A binder for this site on the DUF1844 domain-containing protein from Nitrospirota had two kinds of chemistry to deal with: a largely nonpolar helical surface and, beside it, a loop rich in charged and polar side chains. The binder was a nanobody. Nothing was measured at the bench; structures and binding effects alike were computational predictions.

Target: MAESDAAHQAPAFPVTFSSFVISLGSSSLMLMGEKLDPQQQAVPVNLPQAKEIIDLLSVLEEKTKGNLTSEEQTVLRDMLYALRMKYVSLSSGK

Starting nanobody: EVQLQASGGGLVQPGGSLRLSCAASGIKYFILAMSWYRQAPGKQREVVATIASGGKIKYQDSVEGRFTISRDMAKNTVYLQMNSLKPEDTAVYFCNARVFLRDSRDYWGQGTQVTVSS

Backbone model:
Amino acid sequence: MAESDAAHQAPAFPVTFSSFVISLGSSSLMLMGEKLDPQQQAVPVNLPQAKEIIDLLSVLEEKTKGNLTSEEQTVLRDMLYALRMKYVSLSSGK
Amino acid sequence: EVQLQASGGGLVQPGGSLRLSCAASGIKYFILAMSWYRQAPGKQREVVATIASGGKIKYQDSVEGRFTISRDMAKNTVYLQMNSLKPEDTAVYFCNARVFLRDSRDYWGQGTQVTVSS
Repeated sequence: MAESDAAHQAPAFPVTFSSFVISLGSSSLMLMGEKLDPQQQAVPVNLPQAKEIIDLLSVLEEKTKGNLTSEEQTVLRDMLYALRMKYVSLSSGK
Repeated sequence: EVQLQASGGGLVQPGGSLRLSCAASGIKYFILAMSWYRQAPGKQREVVATIASGGKIKYQDSVEGRFTISRDMAKNTVYLQMNSLKPEDTAVYFCNARVFLRDSRDYWGQGTQVTVSS
């Protein structure tokens, strides 16, 4: 069988379950006023959109129950805890 | 305890290449972004490249096209491939991880020296 073309490249950034969860969680944090890096400009807070992401991750937790590695389960559980705490803090301050 | 271990510095000729790596350990929360900074003698520390958790990459203008940041998510390791090095790239290079638990925090590695000279 022919060797693959040398011009084919691996993806620039691999997608795993954990990286997907962290990416979604980071987007929710940004919508709740967190900066993703030291030079990022703050975006306008948007609690409804931040909550939509929290709700999506909650659905994901339910749909993947019993089907995650120990590490994946920890990432998802801890992300949801952090997001929910931040969300409650911001929404209660109103 | 969070630790960042940077390595790969050295002495190179102009036009040469180096690959820096930075392994993060002890992290029990979420890495929002990993970055490389550099500090030349007598200058302020400046950001060189950042890779965010979603894969978004940002470079300082003076290194774009020459440097490439990448990340191994399974190892919590970030790399900086530095090509076409110039004397102006001489600096101590630091890796940074911005993490979140209850608030955002920055963690810094020890610097690694990069020297570009004839």

Numbering is sequential along each chain, with no antibody scheme, and all mutations are in the nanobody.

The first variant was F30L+F100H, in CDR1 and CDR3. The starting nanobody, which served as the working design, could not be placed reliably on the target, so neither phenylalanine had assignable contacts. Relative to it, the pair weakened the predicted interaction. The variant's placement was also uncertain, leaving no structural explanation.

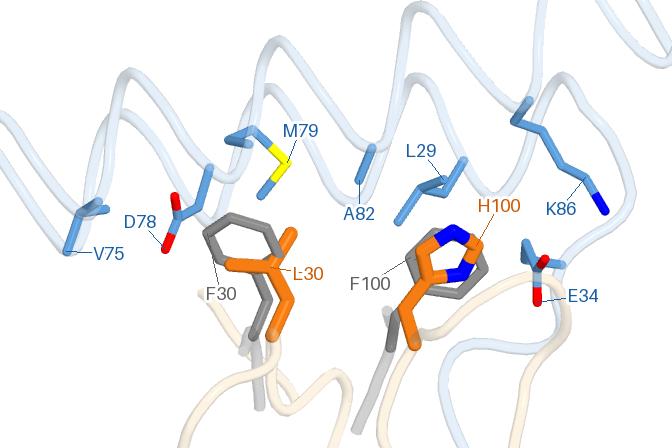
F30L and F100H, with old side chains in gray, new ones in orange, and target residues including L29, M79 and A82 in blue. Each close-up shows one of several predicted models, with close polar atoms joined by dashes; the text counts only contacts that most of the models share.

F30M+A33L+R98A+S104A changed two positions each in CDR1 and CDR3, again with no known partners. It was predicted to bind worse than the working design. No dependable pose emerged, and the four effects could not be separated.

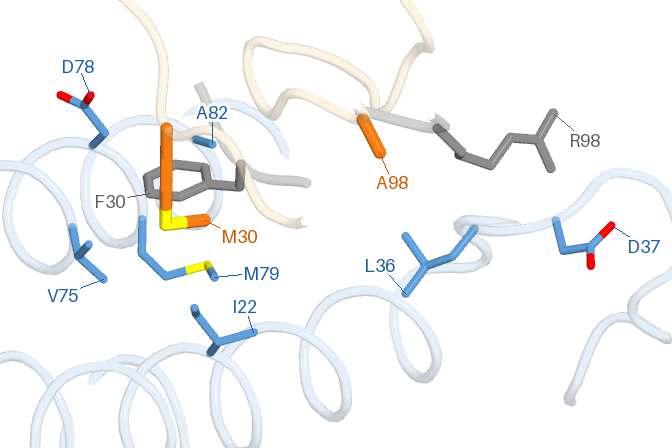
F30M and R98A, with target I22, L36, D37 and M79.

S53Y+F100W put larger aromatics into CDR2 and CDR3. The modelled complex was likely looser than the working design's, and its geometry too uncertain to say why.

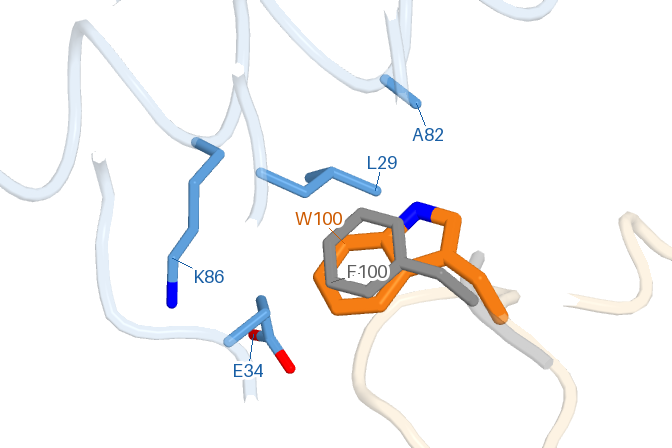
F100W, with target L29, E34, A82 and K86.

L32D exchanged a CDR1 leucine for a carboxylate. This made the computed interaction weaker than the working design's. No contacts could be trusted, though a charge would be costly to desolvate if this position faced nonpolar surface.

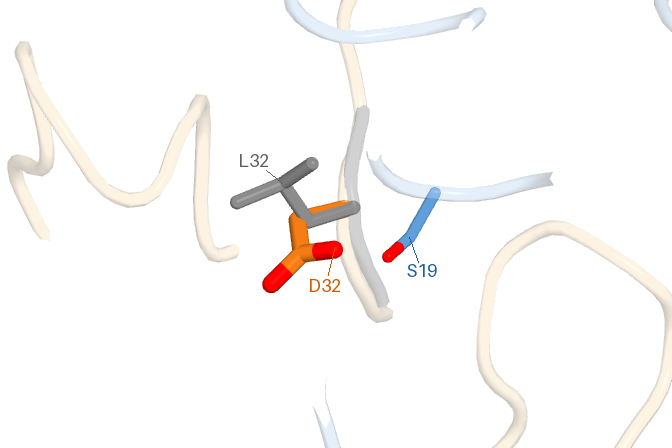
L32D and target S19, with the old binder superposed on the new pose.

K28T+L32V+S53M+R98N altered all three CDRs and removed two positive charges. Against the working design, it was expected to bind worse. It too lacked a settled pose to interpret.

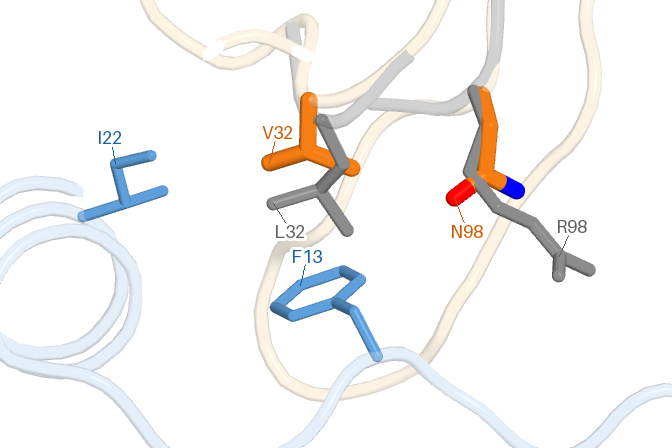
L32V and R98N with target F13 and I22, the old binder superposed on the new pose.

S104V replaced a small polar CDR3 residue, its partners unknown, with a branched nonpolar one. The predicted complex was likely tighter, and this variant became the working design. V104 lay against target E34, in a pose that could now be interpreted. Valine may have suited the aliphatic part of that glutamate, or helped to order CDR3.

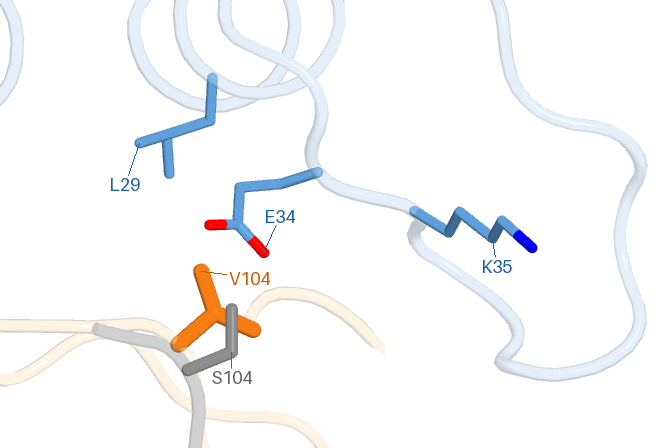
S104V, with target L29, E34 and K35.

In F30R+R98Y, the outgoing F30 had rested on target I22, V75, D78 and M79, while R98 had hydrogen-bonded to the backbone of target K35 and leaned on P38. The computed interaction was about as strong as that of the working design, which was retained. R30 formed a salt bridge with target D78, and Y98 lay along target L36, D37 and P38. The pose shifted: nanobody Y29 reached target E71, and F100 traded target L29 for D78. The gains plausibly offset the losses.

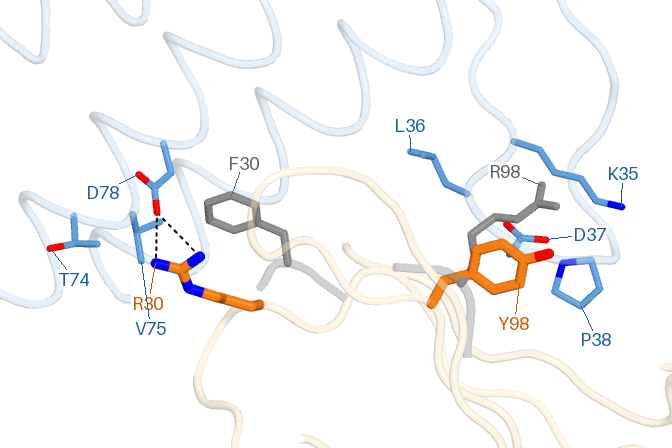
F30R and R98Y, with target K35 through P38, V75 and D78.

I51S+F100S+L101H+D106Y came next. F100 had sat against target L29, M79, A82 and L83, L101 had grazed A82, and I51 and D106 had no persistent partners. Predicted binding was far worse than the working design's, and the pose became uncertain. Stripping a phenyl ring from a nonpolar patch was a likely cause, although no mutation was isolated.

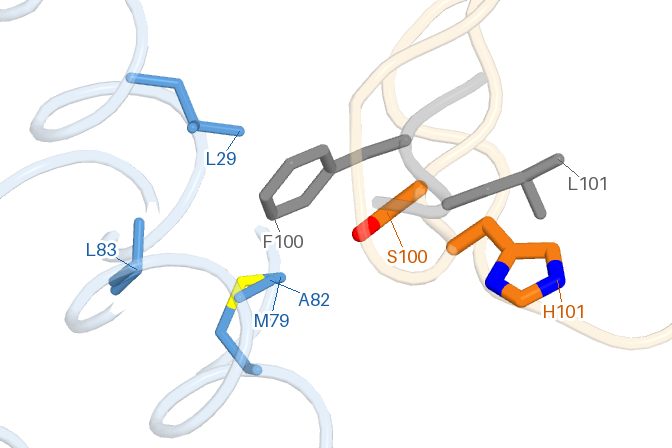
F100S and L101H, with target L29, M79, A82 and L83.

F30I+I57T replaced the ring lying on target I22, V75, D78 and M79, along with a CDR2 residue that made no steady contact. The modelled complex was likely looser than with the working design. I30 only brushed target V75 and M79, while nanobody K58 gained a salt bridge to target D37. Lost packing may have outweighed that bridge in this background, or I57T may have carried its own cost.

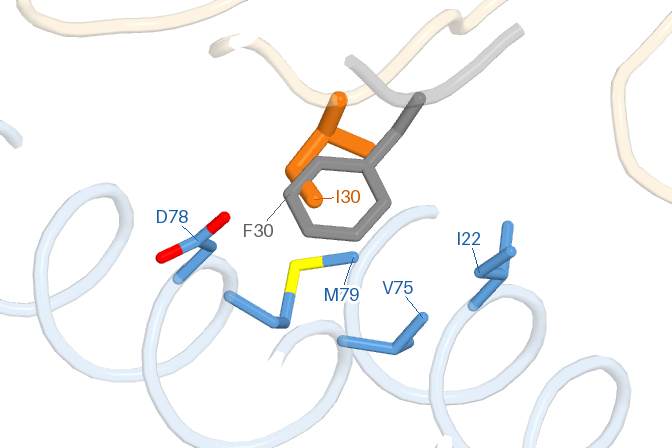
F30I, with target I22, V75, D78 and M79.

F30A+I57V revisited those two positions, cutting the same ring back to a methyl group. The predicted interaction weakened relative to the working design, and no reliable pose remained. Alanine was probably too short to reach the helical surface.

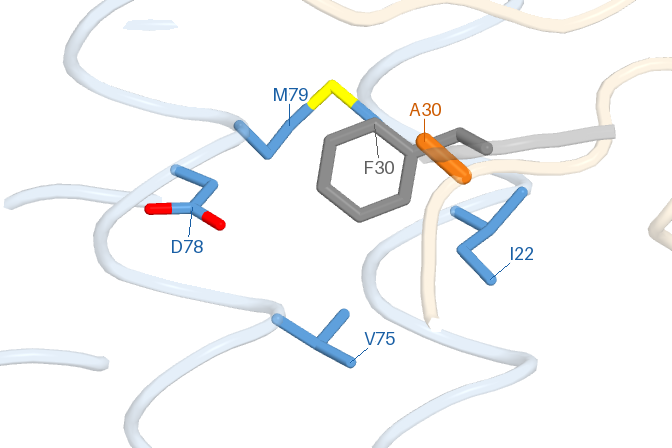
F30A, with target I22, V75, D78 and M79.

I51L+R98K+F100Y+D106Y made conservative swaps at R98, on the target's K35 backbone and P38, and at F100, on the patch around target M79; the other two positions had no lasting contacts. The variant was computed to bind far worse than the working design and could not be placed with confidence. Lysine may not have reproduced arginine's hydrogen bond, and tyrosine may have brought a hydroxyl into nonpolar surroundings.

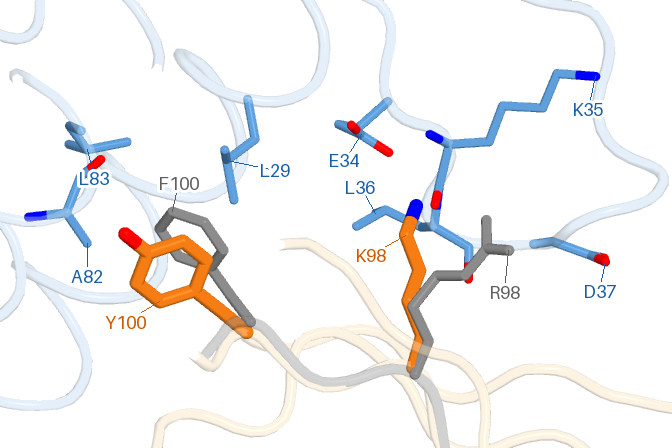
R98K and F100Y with target L29, K35, A82 and L83, the variant superposed on the earlier design's pose.

I31W+T50H+I57W+F100W added bulk at four positions. I31 had skimmed target I22, T50 had skimmed target D37, I57 had no steady partner, and F100 had covered its nonpolar patch. The predicted complex was likely far looser than the working design's. Crowding was a reasonable guess, but there was no trustworthy pose to confirm it.

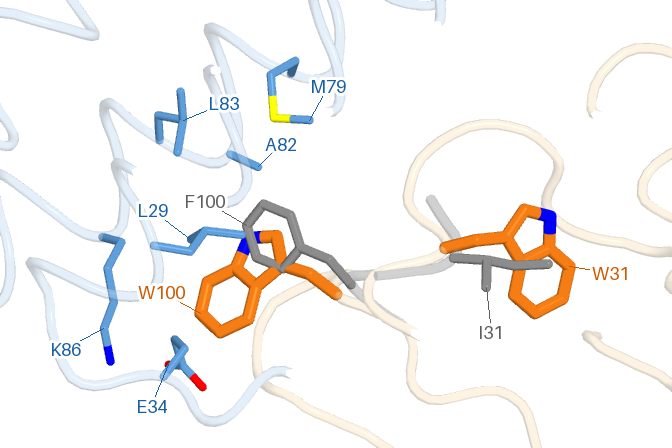
I31W and F100W, with target L29, M79, A82 and L83.

Before L32V+I51M+S53L+R98I, L32 had contacted target L29, S53 had just reached target I22 and S26, R98 had held the target loop, and I51 had no regular partner. The variant was predicted to bind worse than the working design, and its placement was unresolved. Isoleucine could not supply arginine's side-chain hydrogen bond, and valine had less reach than leucine; either might have mattered.

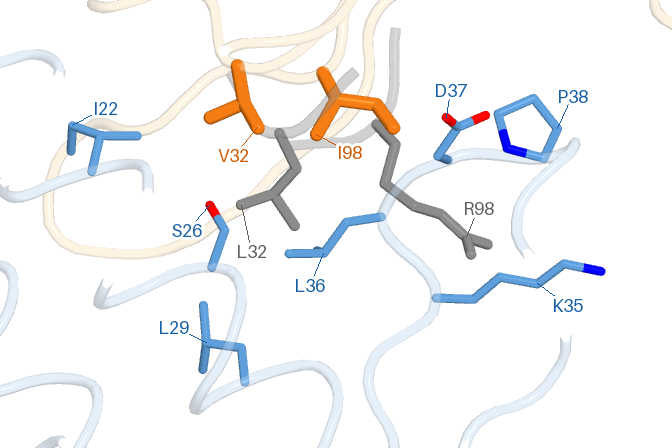
L32V and R98I, with target L29, K35, L36 and P38.

S53T+F100L changed the serine at the edge of target I22 and S26, and the ring on target L29, M79, A82 and L83. The computed interaction was weaker than the working design's. T53 settled on target I22 and nanobody K58 paired with target D37, but L100 kept only target L29 and A82. Thinner coverage of that patch may have been the cost in this pose.

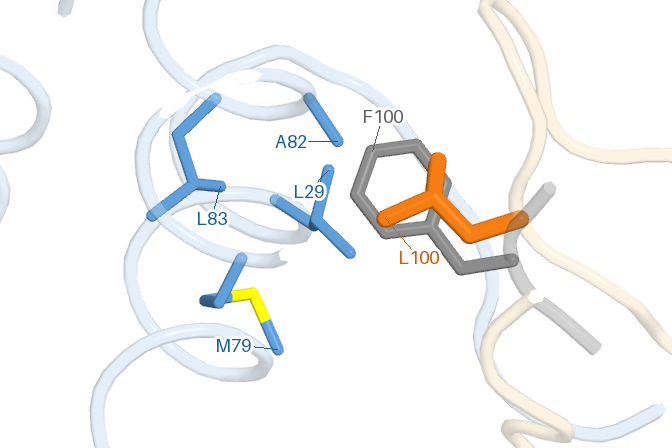
F100L, with target L29, M79, A82 and L83.

S53F+Y59Q changed that same lightly engaged serine and a CDR2 tyrosine with no stable contact. It was predicted to bind better than the working design and took its place. The pose shifted, with F53 nestled against target F13, S19 and I22, and Q59 hydrogen-bonded to target H8. The ring probably buried surface that serine could not reach, though the hydrogen bond may have shared the credit.

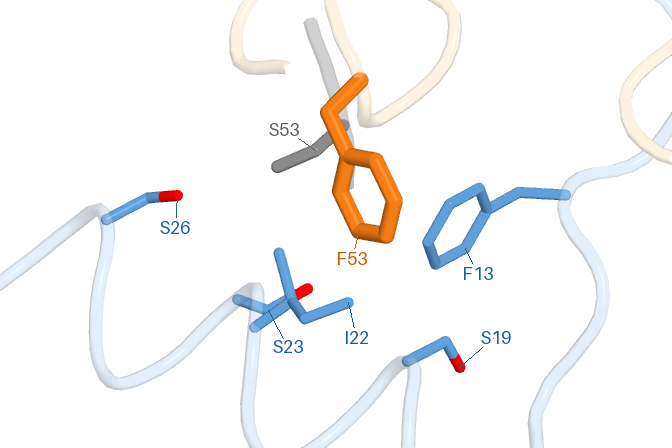
S53F, with target F13, S19, I22, S23 and S26.

In Y29P+F30I+K56S+F100L, the outgoing Y29 and K56 had no consistent partners, F30 had lain on target I22, D78 and M79, and F100 on target L29, M79, A82 and L83. The modelled complex was likely tighter than the working design's, and all four mutations were carried forward. I30 kept target I22, L100 kept target M79 and A82, and nanobody R102 gained target Y81. Nanobody L32 and M73 lost target L29 and P14, respectively, and nanobody D103 no longer sat close to the like-charged target E34.

Relief of that repulsion may have helped, as might a proline stiffening CDR1, but the contacts did not settle the matter. F30I and F100L had each appeared in a variant predicted to be weaker, so they were either sensitive to context or carried here by their companions.

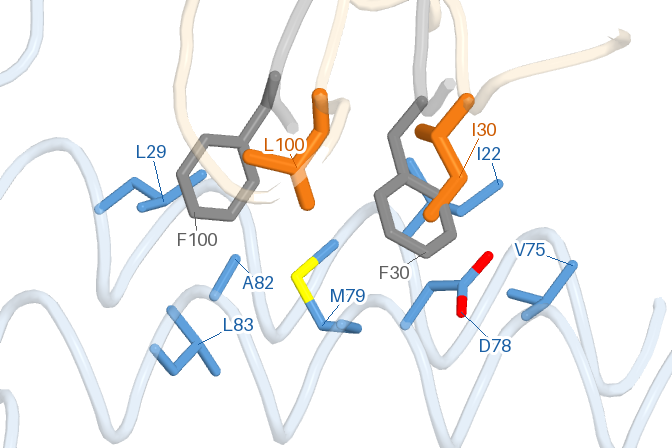
F30I and F100L, with target I22, L29, M79 and A82.

L32F+F53Y altered a leucine that by now only grazed target S26 and L36, and the ring on target F13, S19 and I22. The pair strengthened the predicted interaction relative to the working design and was kept. F32 spanned target L29, L36 and M79, Y53 retained the phenylalanine's partners, and nanobody V104 gained target L36. The new packing pointed to F32, bridging helices and loop, as the likelier contributor, although it was not tested alone.

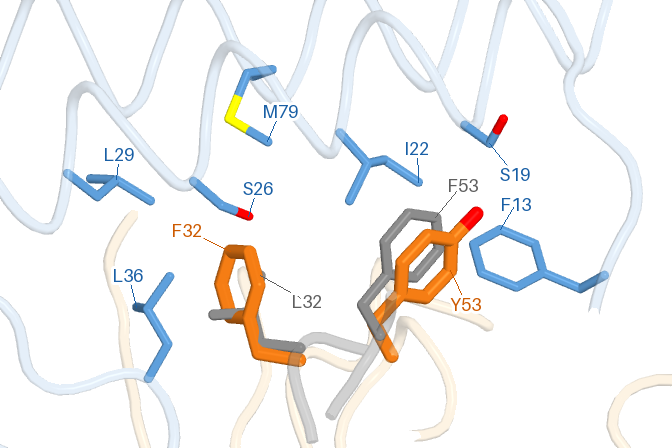
L32F and F53Y, with target F13, I22, L29, L36 and M79.

That variant was the best overall. It carried Y29P+F30I+L32F+S53Y+K56S+Y59Q+F100L+S104V, had a confidently modelled interface, and was predicted to bind far better than the starting nanobody.

Final nanobody: EVQLQASGGGLVQPGGSLRLSCAASGIKPIIFAMSWYRQAPGKQREVVATIAYGGSIKQQDSVEGRFTISRDMAKNTVYLQMNSLKPEDTAVYFCNARVLLRDVRDYWGQGTQVTVSS

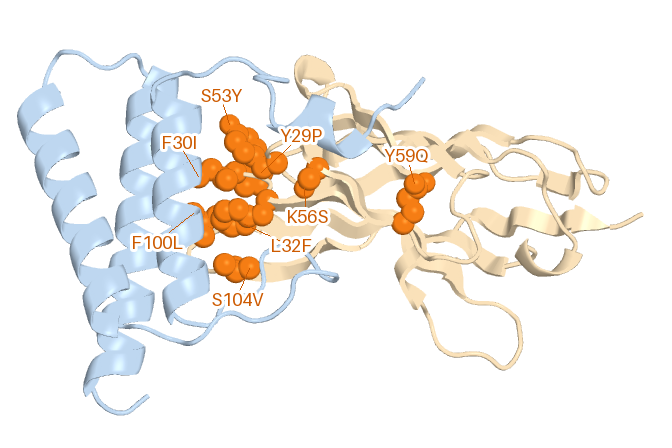
The whole final complex, with the target in pale blue, the nanobody in pale orange, and side chains that differ from the start as orange spheres.

On the target's helical surface and its edges, the predictions favored nonpolar coverage from all three CDRs. An aromatic at nanobody position 32 covered target L29, L36 and M79, and another at 53 covered target F13, S19 and I22. Valine at 104, the only predicted gain traced to a single mutation, finished against target L29, E34 and L36. Hydrophobic residues at 30 and 100 met target I22 and the M79–A82 patch, respectively, and did not need to be aromatic in the final background. Nanobody M73 and R102 extended the packing to target F13 and Y81.

At the target loop, the favored arrangement was more polar. Nanobody R98 hydrogen-bonded to the target K35 backbone, K58 formed a salt bridge with target D37, and both K58 and T50 hydrogen-bonded to target Q39. Around them, nanobody A33, Y37 and V47 rested on target D37, P38 and Q39, respectively.

The predictions argued against aspartate at nanobody position 32. With less certainty, because the mutations came in groups, they also disfavored alanine at 30, polar residues or tryptophan at 100, and replacing R98, where only tyrosine, alongside F30R, held even.